The starting design was a 121-residue nanobody set against a largely helical surface of arsenate reductase from Actinocatenispora sera. All structures and binding outcomes here were computed, not measured.

Target: MTSWVPGACTLPTVDQPLRQAEFDDVFAESGRCVERTADTAVRVEFEPAAAVAARLADLAMRECSCCSFFGFTLRMSDGRLLLDVEVPAAHLPVLDALAARATSAIPGARA

Starting nanobody: QVQLVESGGGLVQAGGSLRLSCAASGRTSSIIVVGWFRQAPGKEREFVAVVSWRRDGTDYAHSVKGRFTISRDNAKNTVYLQMNSLKPEDTAVYYCAVTSIGEFGTVERYWGQGTQVTVSS

Structure prediction before any mutation:
Amino acid sequence: MTSWVPGACTLPTVDQPLRQAEFDDVFAESGRCVERTADTAVRVEFEPAAAVAARLADLAMRECSCCSFFGFTLRMSDGRLLLDVEVPAAHLPVLDALAARATSAIPGARA
Amino acid sequence: QVQLVESGGGLVQAGGSLRLSCAASGRTSSIIVVGWFRQAPGKEREFVAVVSWRRDGTDYAHSVKGRFTISRDNAKNTVYLQMNSLKPEDTAVYYCAVTSIGEFGTVERYWGQGTQVTVSS
Repeated sequence: MTSWVPGACTLPTVDQPLRQAEFDDVFAESGRCVERTADTAVRVEFEPAAAVAARLADLAMRECSCCSFFGFTLRMSDGRLLLDVEVPAAHLPVLDALAARATSAIPGARA
Repeated sequence: QVQLVESGGGLVQAGGSLRLSCAASGRTSSIIVVGWFRQAPGKEREFVAVVSWRRDGTDYAHSVKGRFTISRDNAKNTVYLQMNSLKPEDTAVYYCAVTSIGEFGTVERYWGQGTQVTVSS
């Protein structure tokens, strides 16, 4: 599985595999689909449950605190729960790795 | 709250094998991920292996891939690290850690006390 933790992140090396596994778990447990919405942006739709939204907010805040180039937007509207992830063009390989992990973990998203 | 107890460490000759166990107790139903880490004297703690508690998924540090295998037995609330083809460089205190989902949906991390593994040349 492709790791997305580049040298620009401040997450201690020892925590990186755990953080990746935590995202894999939420993708696999609650993820519904992944869409590349722009060259520098990915959208992941999740089961619209309160516990899922809380978990996503926690993970996103912790991730952007250590990898400040991430932009996360959590949208809860129209019965949908969406997480938009954006990066600067300089960090496209990071976004590619995150999208690949989401695609791999979400059932039926592999196309 | 989750409590972790490691066991199975000891002294072994290079090329030998050991199996570490990490027994979890407490709120074990909230565990999502379990990992093994190690710290040699004078060095930083490093990642060894991780397994998903609820799904099929493992990952390994490059230095142990092909030699170590992480596995789990959810009925016993236990995670194992099978260590084969041991090298003196594997000498360290081995720790297990869990990630669990807390009361408000946030993630929590718990660590065991560690177990010593010493590989003689």

Numbering runs sequentially along each chain, without an antibody scheme. The binder's CDR1 and CDR2 met an acidic stretch of the target, E22, D25 and E29, while CDR3 reached target D15, E22, R55, D58 and R62. Framework residues F37 and F47 covered a nonpolar patch formed by target V14, P17 and L18. Both chains had an R55, and every mutation below was in the binder.

### Variant 1: R55→Y

Binder R55, in CDR2, formed salt bridges with target D25 and E29, hydrogen bonded to the D25 backbone and lay against A28. R55→Y was expected to weaken binding greatly. No reliable pose emerged, probably because this acidic patch had lost a positive partner and nothing replaced it.

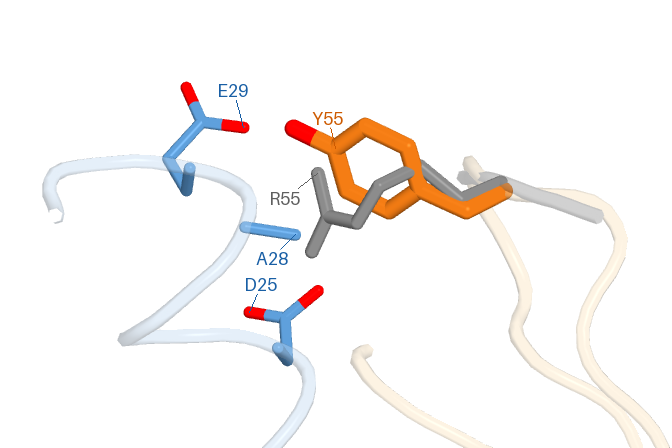
R55→Y overlaid on the earlier pose near target D25, A28 and E29, with the old side chain gray, the new one orange and target residues blue. Here and below, any dashes link polar atoms that lie close in one sampled model; only those that persist from model to model count as bonds in the text.

### Variant 2: V33→R

V33, in CDR1, rested on target A21. When V33→R was introduced, predicted binding declined sharply and the binder had no dependable placement. Despite the acids nearby, a long, charged side chain may not have fitted where valine met a small nonpolar residue.

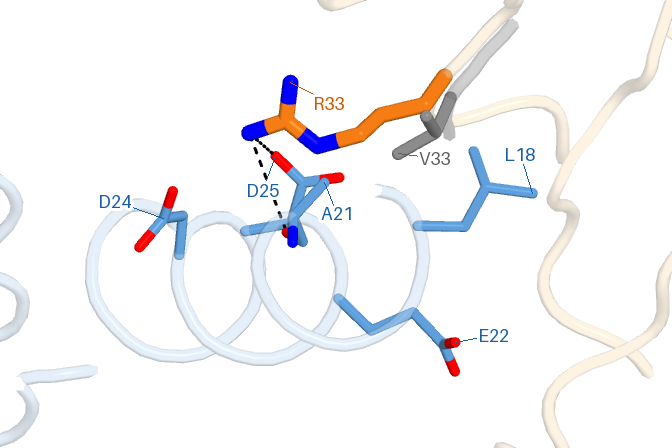
V33→R with target L18, A21, E22, D24 and D25.

### Variant 3: I32→R, R55→T, G105→I, V107→I

I32 lay against target E22 and D25, and binder R55 paired with D25 and E29. In CDR3, G105 grazed target A54 and R55, while V107 touched R62 and hydrogen bonded to D58 through its own backbone. After these mutations, the binder was predicted to hold on far more loosely than the starting design. With no trustworthy pose, the loss could not be assigned to any one change.

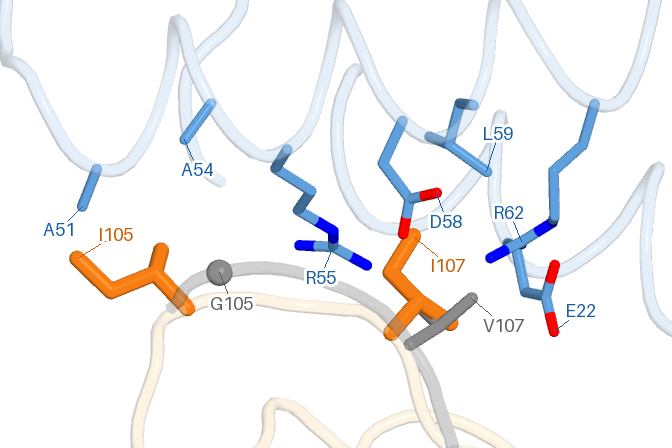
V107→I and G105→I with target E22, A51, A54, R55, D58, L59 and R62.

### Variant 4: I32→L, V50→I, G105→R, R109→M

I32 contacted target E22 and D25, V50 brushed L18, and G105 skimmed A54 and R55. R109, in CDR3, formed salt bridges with target D15 and E22 and leaned on L18. On this prediction, the set would make binding much weaker. The pose was uncertain. Methionine could not keep R109's salt bridges, though the other changes may also have contributed.

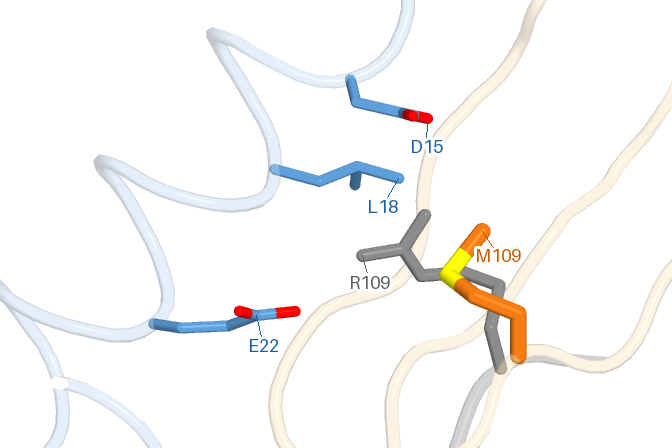
R109→M overlaid on the earlier pose, with target D15, L18 and E22.

### Variant 5: V50→I, T99→Y

V50 had only a glancing contact with target L18, whereas T99, in CDR3, sat against E22 and hydrogen bonded to it. Together these mutations hurt predicted binding, and no clear pose was found. Tyrosine carries its hydroxyl much farther out than threonine and may have overshot E22, but neither mutation was tried alone.

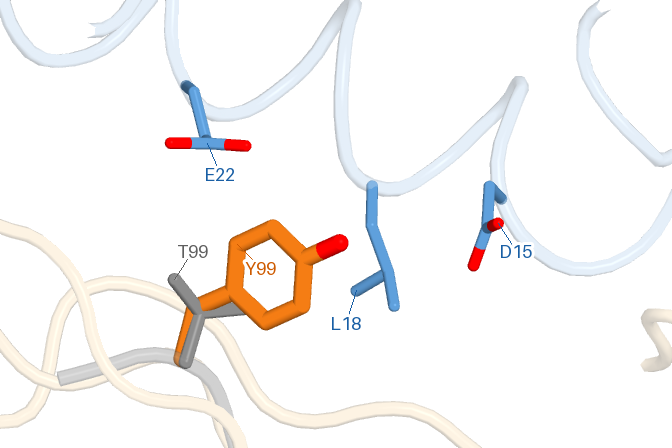
T99→Y with target D15, L18 and E22.

### Variant 6: R54→Y, T99→K, G105→Q, R109→Y

Binder R54 paired with target D25 while sitting near the like charge of target R55. T99 hydrogen bonded to target E22, G105 lightly touched A54 and R55, and R109 bridged D15 and E22. This combination was expected to weaken binding severely. It gave no convincing pose, plausibly because two arginines facing acids had been removed at once.

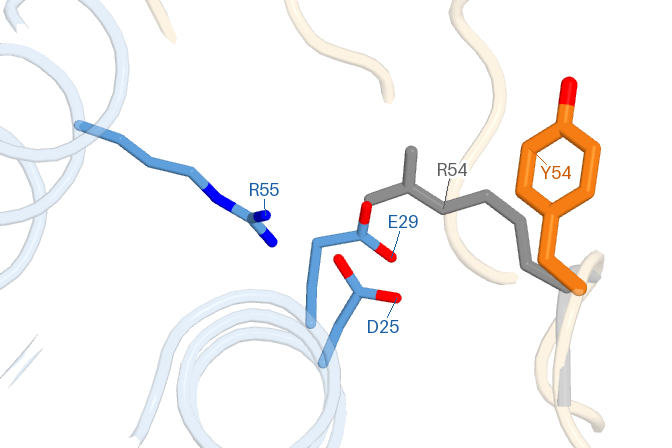
R54→Y overlaid on the earlier pose, with target D25, E29 and R55.

### Variant 7: R55→G

Binder R55 still reached target D25, A28 and E29. With R55→G introduced, modelled binding fell steeply and the complex was poorly defined. Tyrosine and glycine differ greatly in size, so their similar results suggested that the missing charge was the common problem.

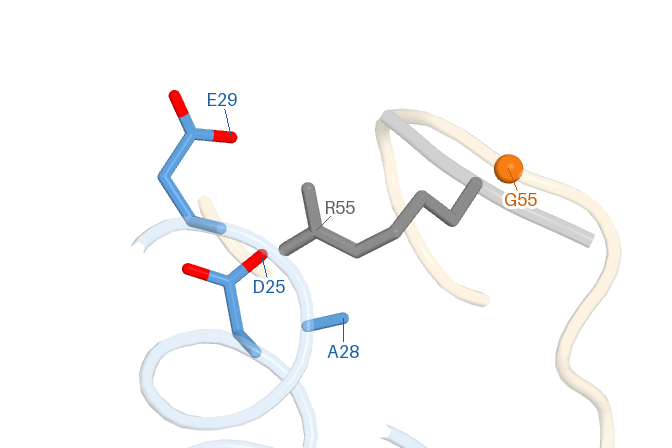
R55→G overlaid on the earlier pose, with target D25, A28 and E29.

### Variant 8: R54→K, R55→N, T106→E, R109→E

Binder R54 and R55 served the target's D25/E29 patch, T106 rested on D58, and R109 paired with D15 and E22. After these mutations, the predicted hold was far looser than the starting design's, with no reliable pose. The set removed positive charge and put glutamates at positions facing acids, so repulsion was a reasonable suspect.

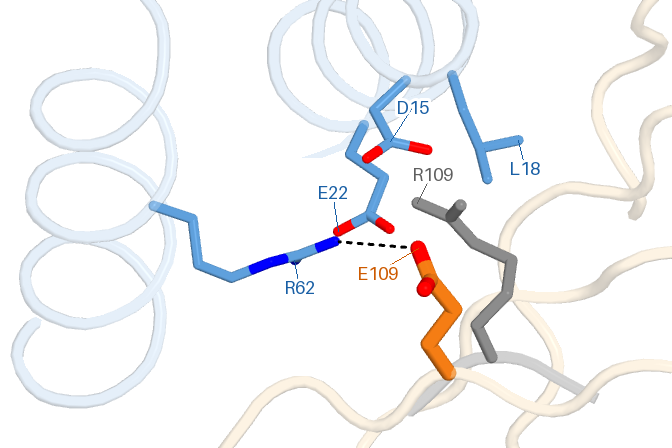
R109→E with target D15, L18, E22 and R62.

### Variant 9: R109→E

This variant changed only R109, the partner of target D15, L18 and E22. By the prediction, R109→E would make binding much weaker. The binder again lacked a settled position. Charge reversal here was damaging by itself, presumably because attraction to the target's carboxylates became repulsion.

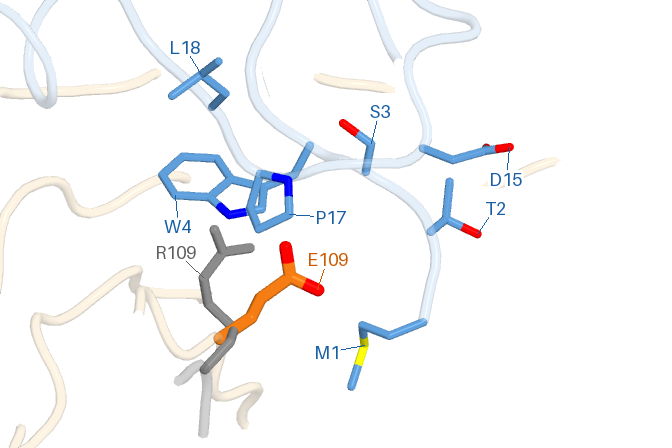
R109→E with target M1, T2, S3, W4, D15, P17 and L18.

### Variant 10: I32→R, R55→Y

I32 lay on target E22 and D25 without offering any charge, while binder R55 made salt bridges to D25 and E29. Together the mutations helped predicted binding greatly, and both were carried forward in the best design so far.

R32 now paired with target D25 and E29, despite lying near target R55. Y55 rested on A28 and hydrogen bonded to E29. Binder R54 switched from D25 to E29 and moved clear of target R55, and V33 gained contact with L18 and E22.

Since R55→Y alone had fared badly, adding I32→R made the difference, apparently by supplying the positive charge from CDR1. It was no guarantee, however, as variant 3 had also carried R32, with different companions.

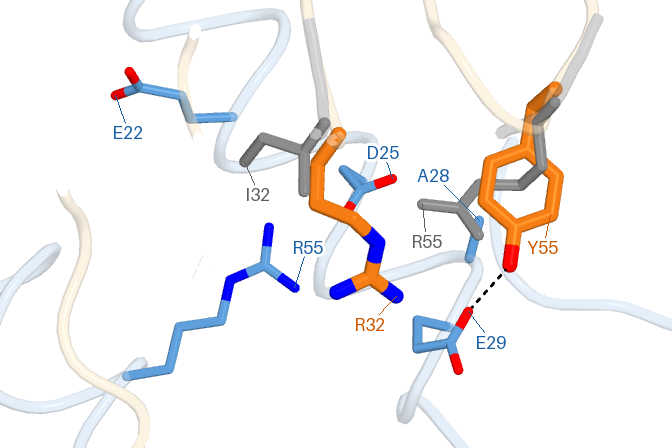
I32→R and R55→Y with target E22, D25, A28, E29 and R55.

### Variant 11: R109→K

In the best design so far, R109 lay on target L18 and paired with E22, close to the positive R19 and R62. R109→K was expected to weaken binding. K109 paired with target D15 instead and left L18. Binder T99 also lost its hydrogen bond to E22, and V33 its contacts with L18 and E22. Charge alone seemed insufficient, perhaps because arginine's broad, flat tip helped organize this area.

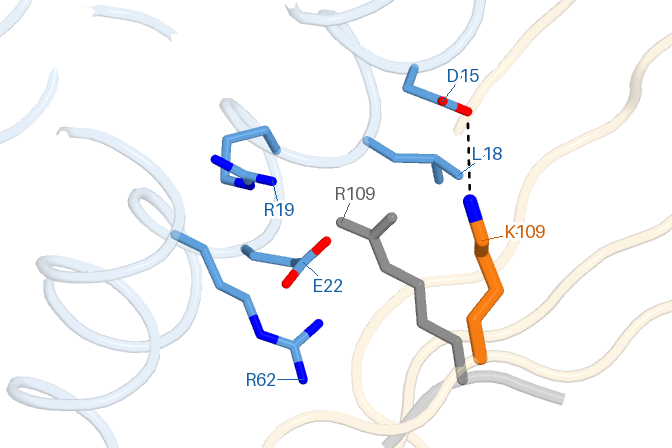
R109→K with target D15, L18, R19, E22 and R62.

### Variant 12: G105→K

G105 now made a backbone-to-backbone hydrogen bond with target R55. When G105→K was introduced into the best design so far, predicted binding declined. K105 touched target A51, but the hydrogen bond disappeared and binder V107 lost its packing against D58. A long, positive side chain near target R55 may have nudged the loop out of place.

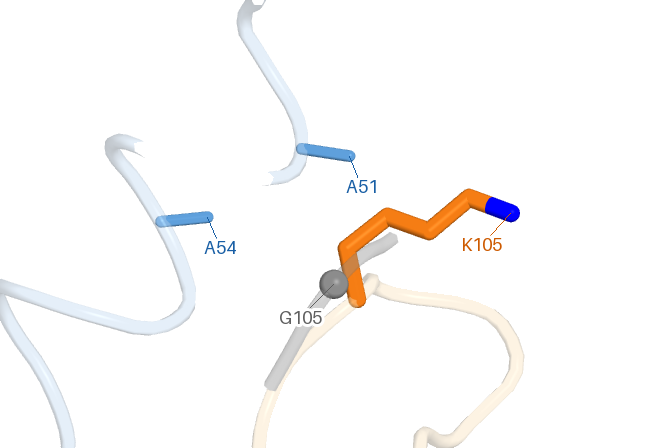
G105→K with target A51 and A54.

### Variant 13: D59→E, I101→L, F104→L, G105→N

D59, in CDR2, grazed target M1 and T2. In CDR3, I101 rested on target R55, F104 brushed A51 and A54, and G105 bonded to the R55 backbone. After these mutations, the binder was predicted to hold on more tightly than the best design so far, and all four were kept.

E59 reached a salt bridge with target R101, though it also approached the negative D24. N105 settled against target A51 and hydrogen bonded to its backbone, L101 stayed on R55, and L104 only skimmed A54. Binder V33 lost contact with target L18 and E22, and framework R45 with V14. The new polar contacts could explain the gain, but no mutation was isolated.

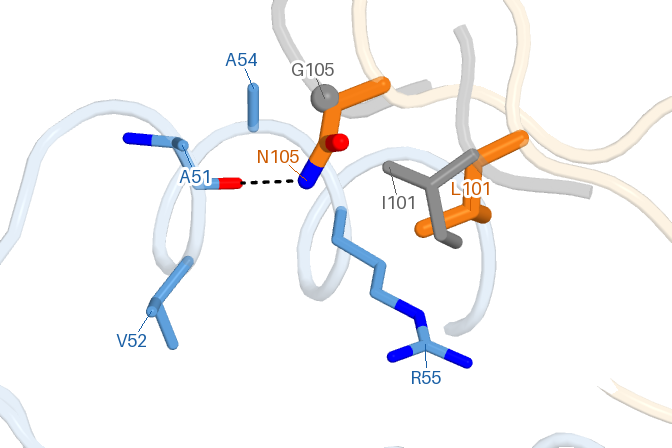
G105→N and I101→L with target A51, V52, A54 and R55.

### Variant 14: Y55→N

Y55 lay across target A28 and E29 and hydrogen bonded to E29. On this prediction, Y55→N would make binding weaker. N55 hardly reached A28, and renewed contact between binder R45 and target V14 did not compensate. With R32 supplying the charge, position 55 apparently still benefited from tyrosine's reach and surface.

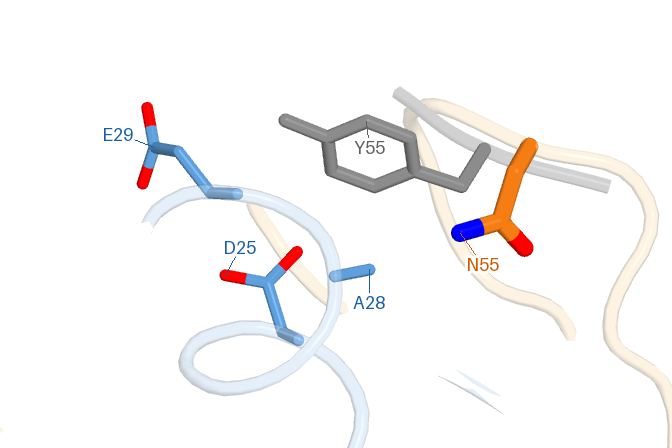
Y55→N with target D25, A28 and E29.

### Variant 15: V107→Y

V107 touched target E22, L59 and R62, and its backbone hydrogen bonded to D58 and R62. V107→Y helped predicted binding and joined the best design so far.

Y107 lay against target E22, D25, R55 and L59, hydrogen bonding to D25 and to the backbone of E22 and V26. Valine's hydrogen bonds were gone, and binder N105 traded its bond to target A51 for one from its own backbone to target R55. The ring probably filled space between the target's helices while its hydroxyl found polar partners, something valine could not do.

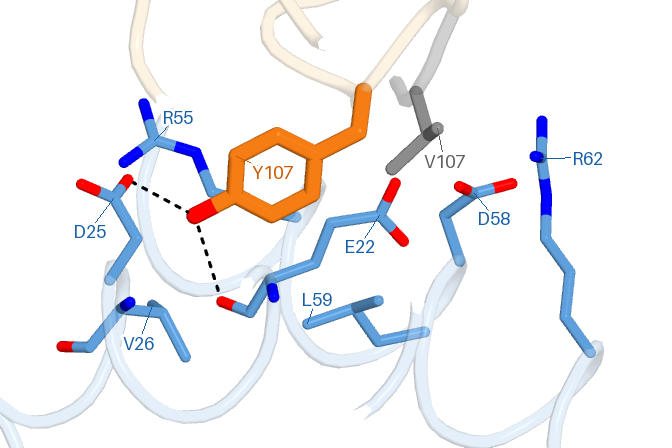
V107→Y with target E22, D25, V26, R55, D58, L59 and R62.

### Variant 16: R32→Y, V33→F

R32 paired with target D25 and E29, and V33 sat on A21. The two aromatic replacements were expected to weaken binding greatly. No credible pose remained. Lost charge at position 32 and crowding at position 33 were both plausible causes, and this variant could not separate them.

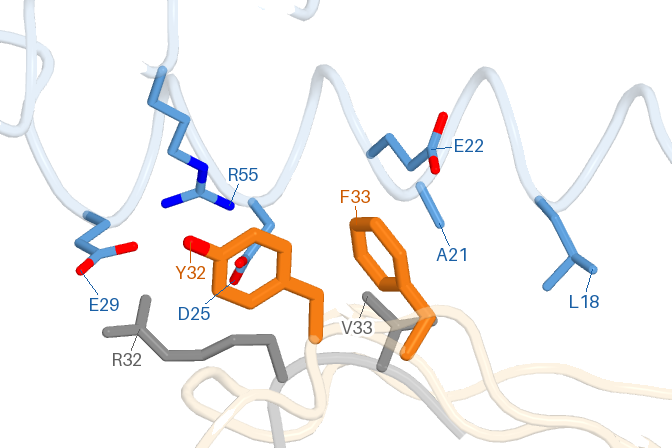
R32→Y and V33→F with target L18, A21, E22, D25, E29 and R55.

### Variant 17: R54→S

Binder R54 formed a salt bridge with target E29. When R54→S was introduced, modelled binding dropped. S54 made no lasting contact with the target, and binder Y55 no longer packed against E29. The arginine likely both offset that acid's charge and helped seat its neighbor.

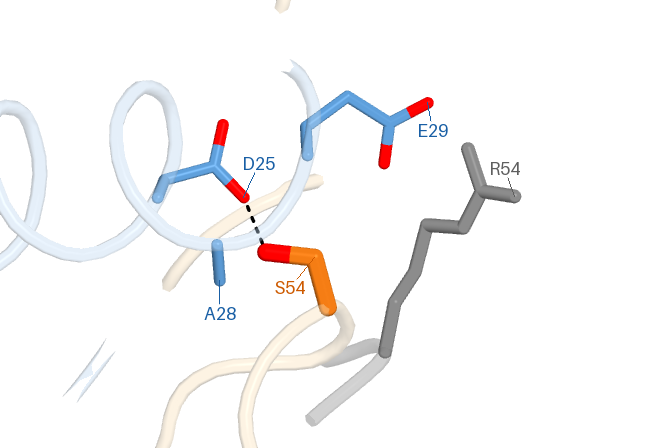
R54→S with target D25, A28 and E29.

### Variant 18: R32→N, V50→F

R32 bridged target D25 and E29, while V50 only brushed L18 and A21. After these mutations, the predicted hold was far looser than that of the best design so far.

N32 touched target D25 but made no salt bridges. F50 covered P17, L18 and A21, and binder R54, T99 and W111 gained contacts with target D25, L18 and V14, respectively. Meanwhile, T99 and N105 lost their hydrogen bonds to target E22 and R55. Either the extra packing failed to make up for the lost charge, or the phenylalanine itself disturbed the fit.

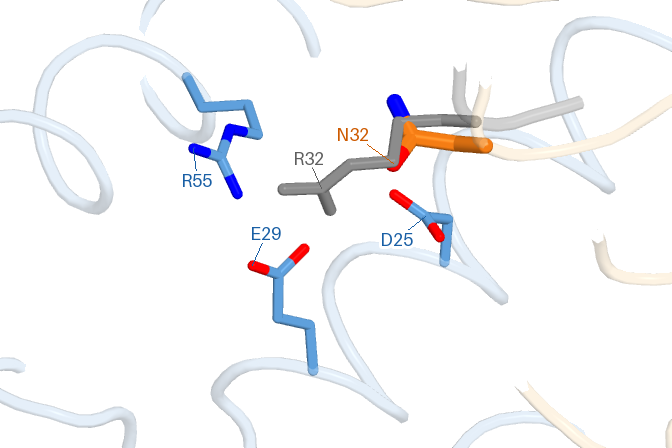
R32→N with target D25, E29 and R55.

### Variant 19: R32→G, Y107→D

R32 paired with target D25 and E29, and Y107 lay among E22, D25, V26, R55 and L59. According to the prediction, these mutations would make binding much weaker. The pose could not be determined reliably. Glycine removed the salt bridges, and aspartate swapped a large ring for a negative charge near acids, so either could have been responsible.

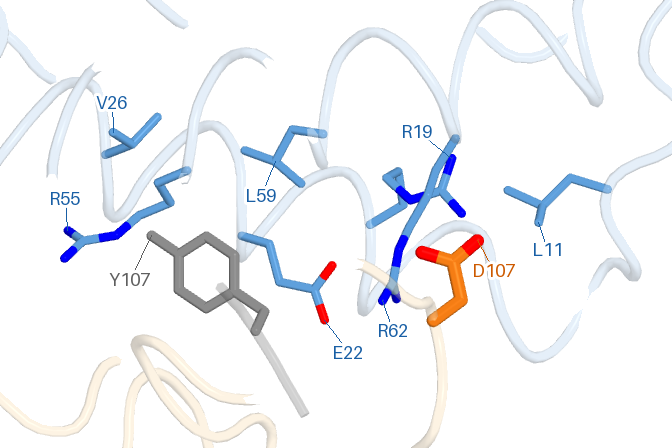
Y107→D overlaid on the earlier pose, with target L11, R19, E22, V26, R55, L59 and R62.

### The resulting design

The best design overall was variant 15, carrying I32→R, R55→Y, D59→E, I101→L, F104→L, G105→N and V107→Y. It was predicted to bind far better than the starting design, with a confidently modelled interface.

Final sequence: QVQLVESGGGLVQAGGSLRLSCAASGRTSSIRVVGWFRQAPGKEREFVAVVSWRYDGTEYAHSVKGRFTISRDNAKNTVYLQMNSLKPEDTAVYYCAVTSLGELNTYERYWGQGTQVTVSS

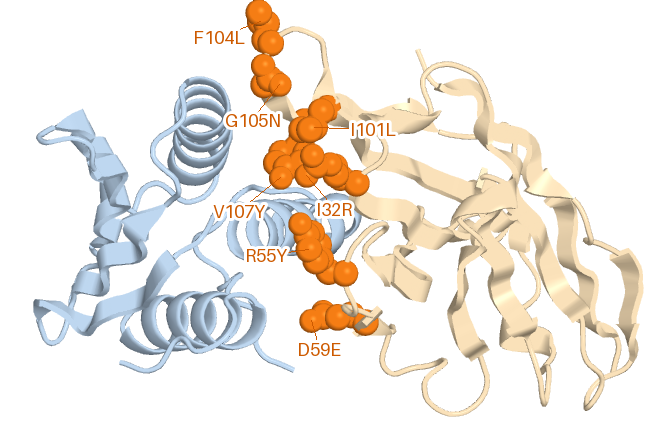
The whole final complex, with the target pale blue, the binder pale orange and side chains that differ from the start as orange spheres.

### What this target wants

The predictions favored well-placed positive charge against the target's acids: binder R32 for D25 and E29, R54 for E29, and R109 for D15 and E22, where even lysine fell short. They favored tyrosine at binder position 55, over target A28 and E29, provided R32 supplied the charge. They also favored tyrosine at position 107, between the helices bearing target E22 and L59.

Small residues stayed at binder V33, facing target A21, and T99, hydrogen bonding to E22, while F37 and F47 covered the nonpolar patch without ever being varied. Binder E59, L101, L104 and N105 were favored only as a group.

The predictions argued against removing positive charge from the D25/E29 patch without a replacement, putting an acid at binder position 109, or placing arginine at 33 or lysine at 105. They also cautioned against judging a residue in isolation, since the same tyrosine at position 55 was unfavorable alone and useful beside R32.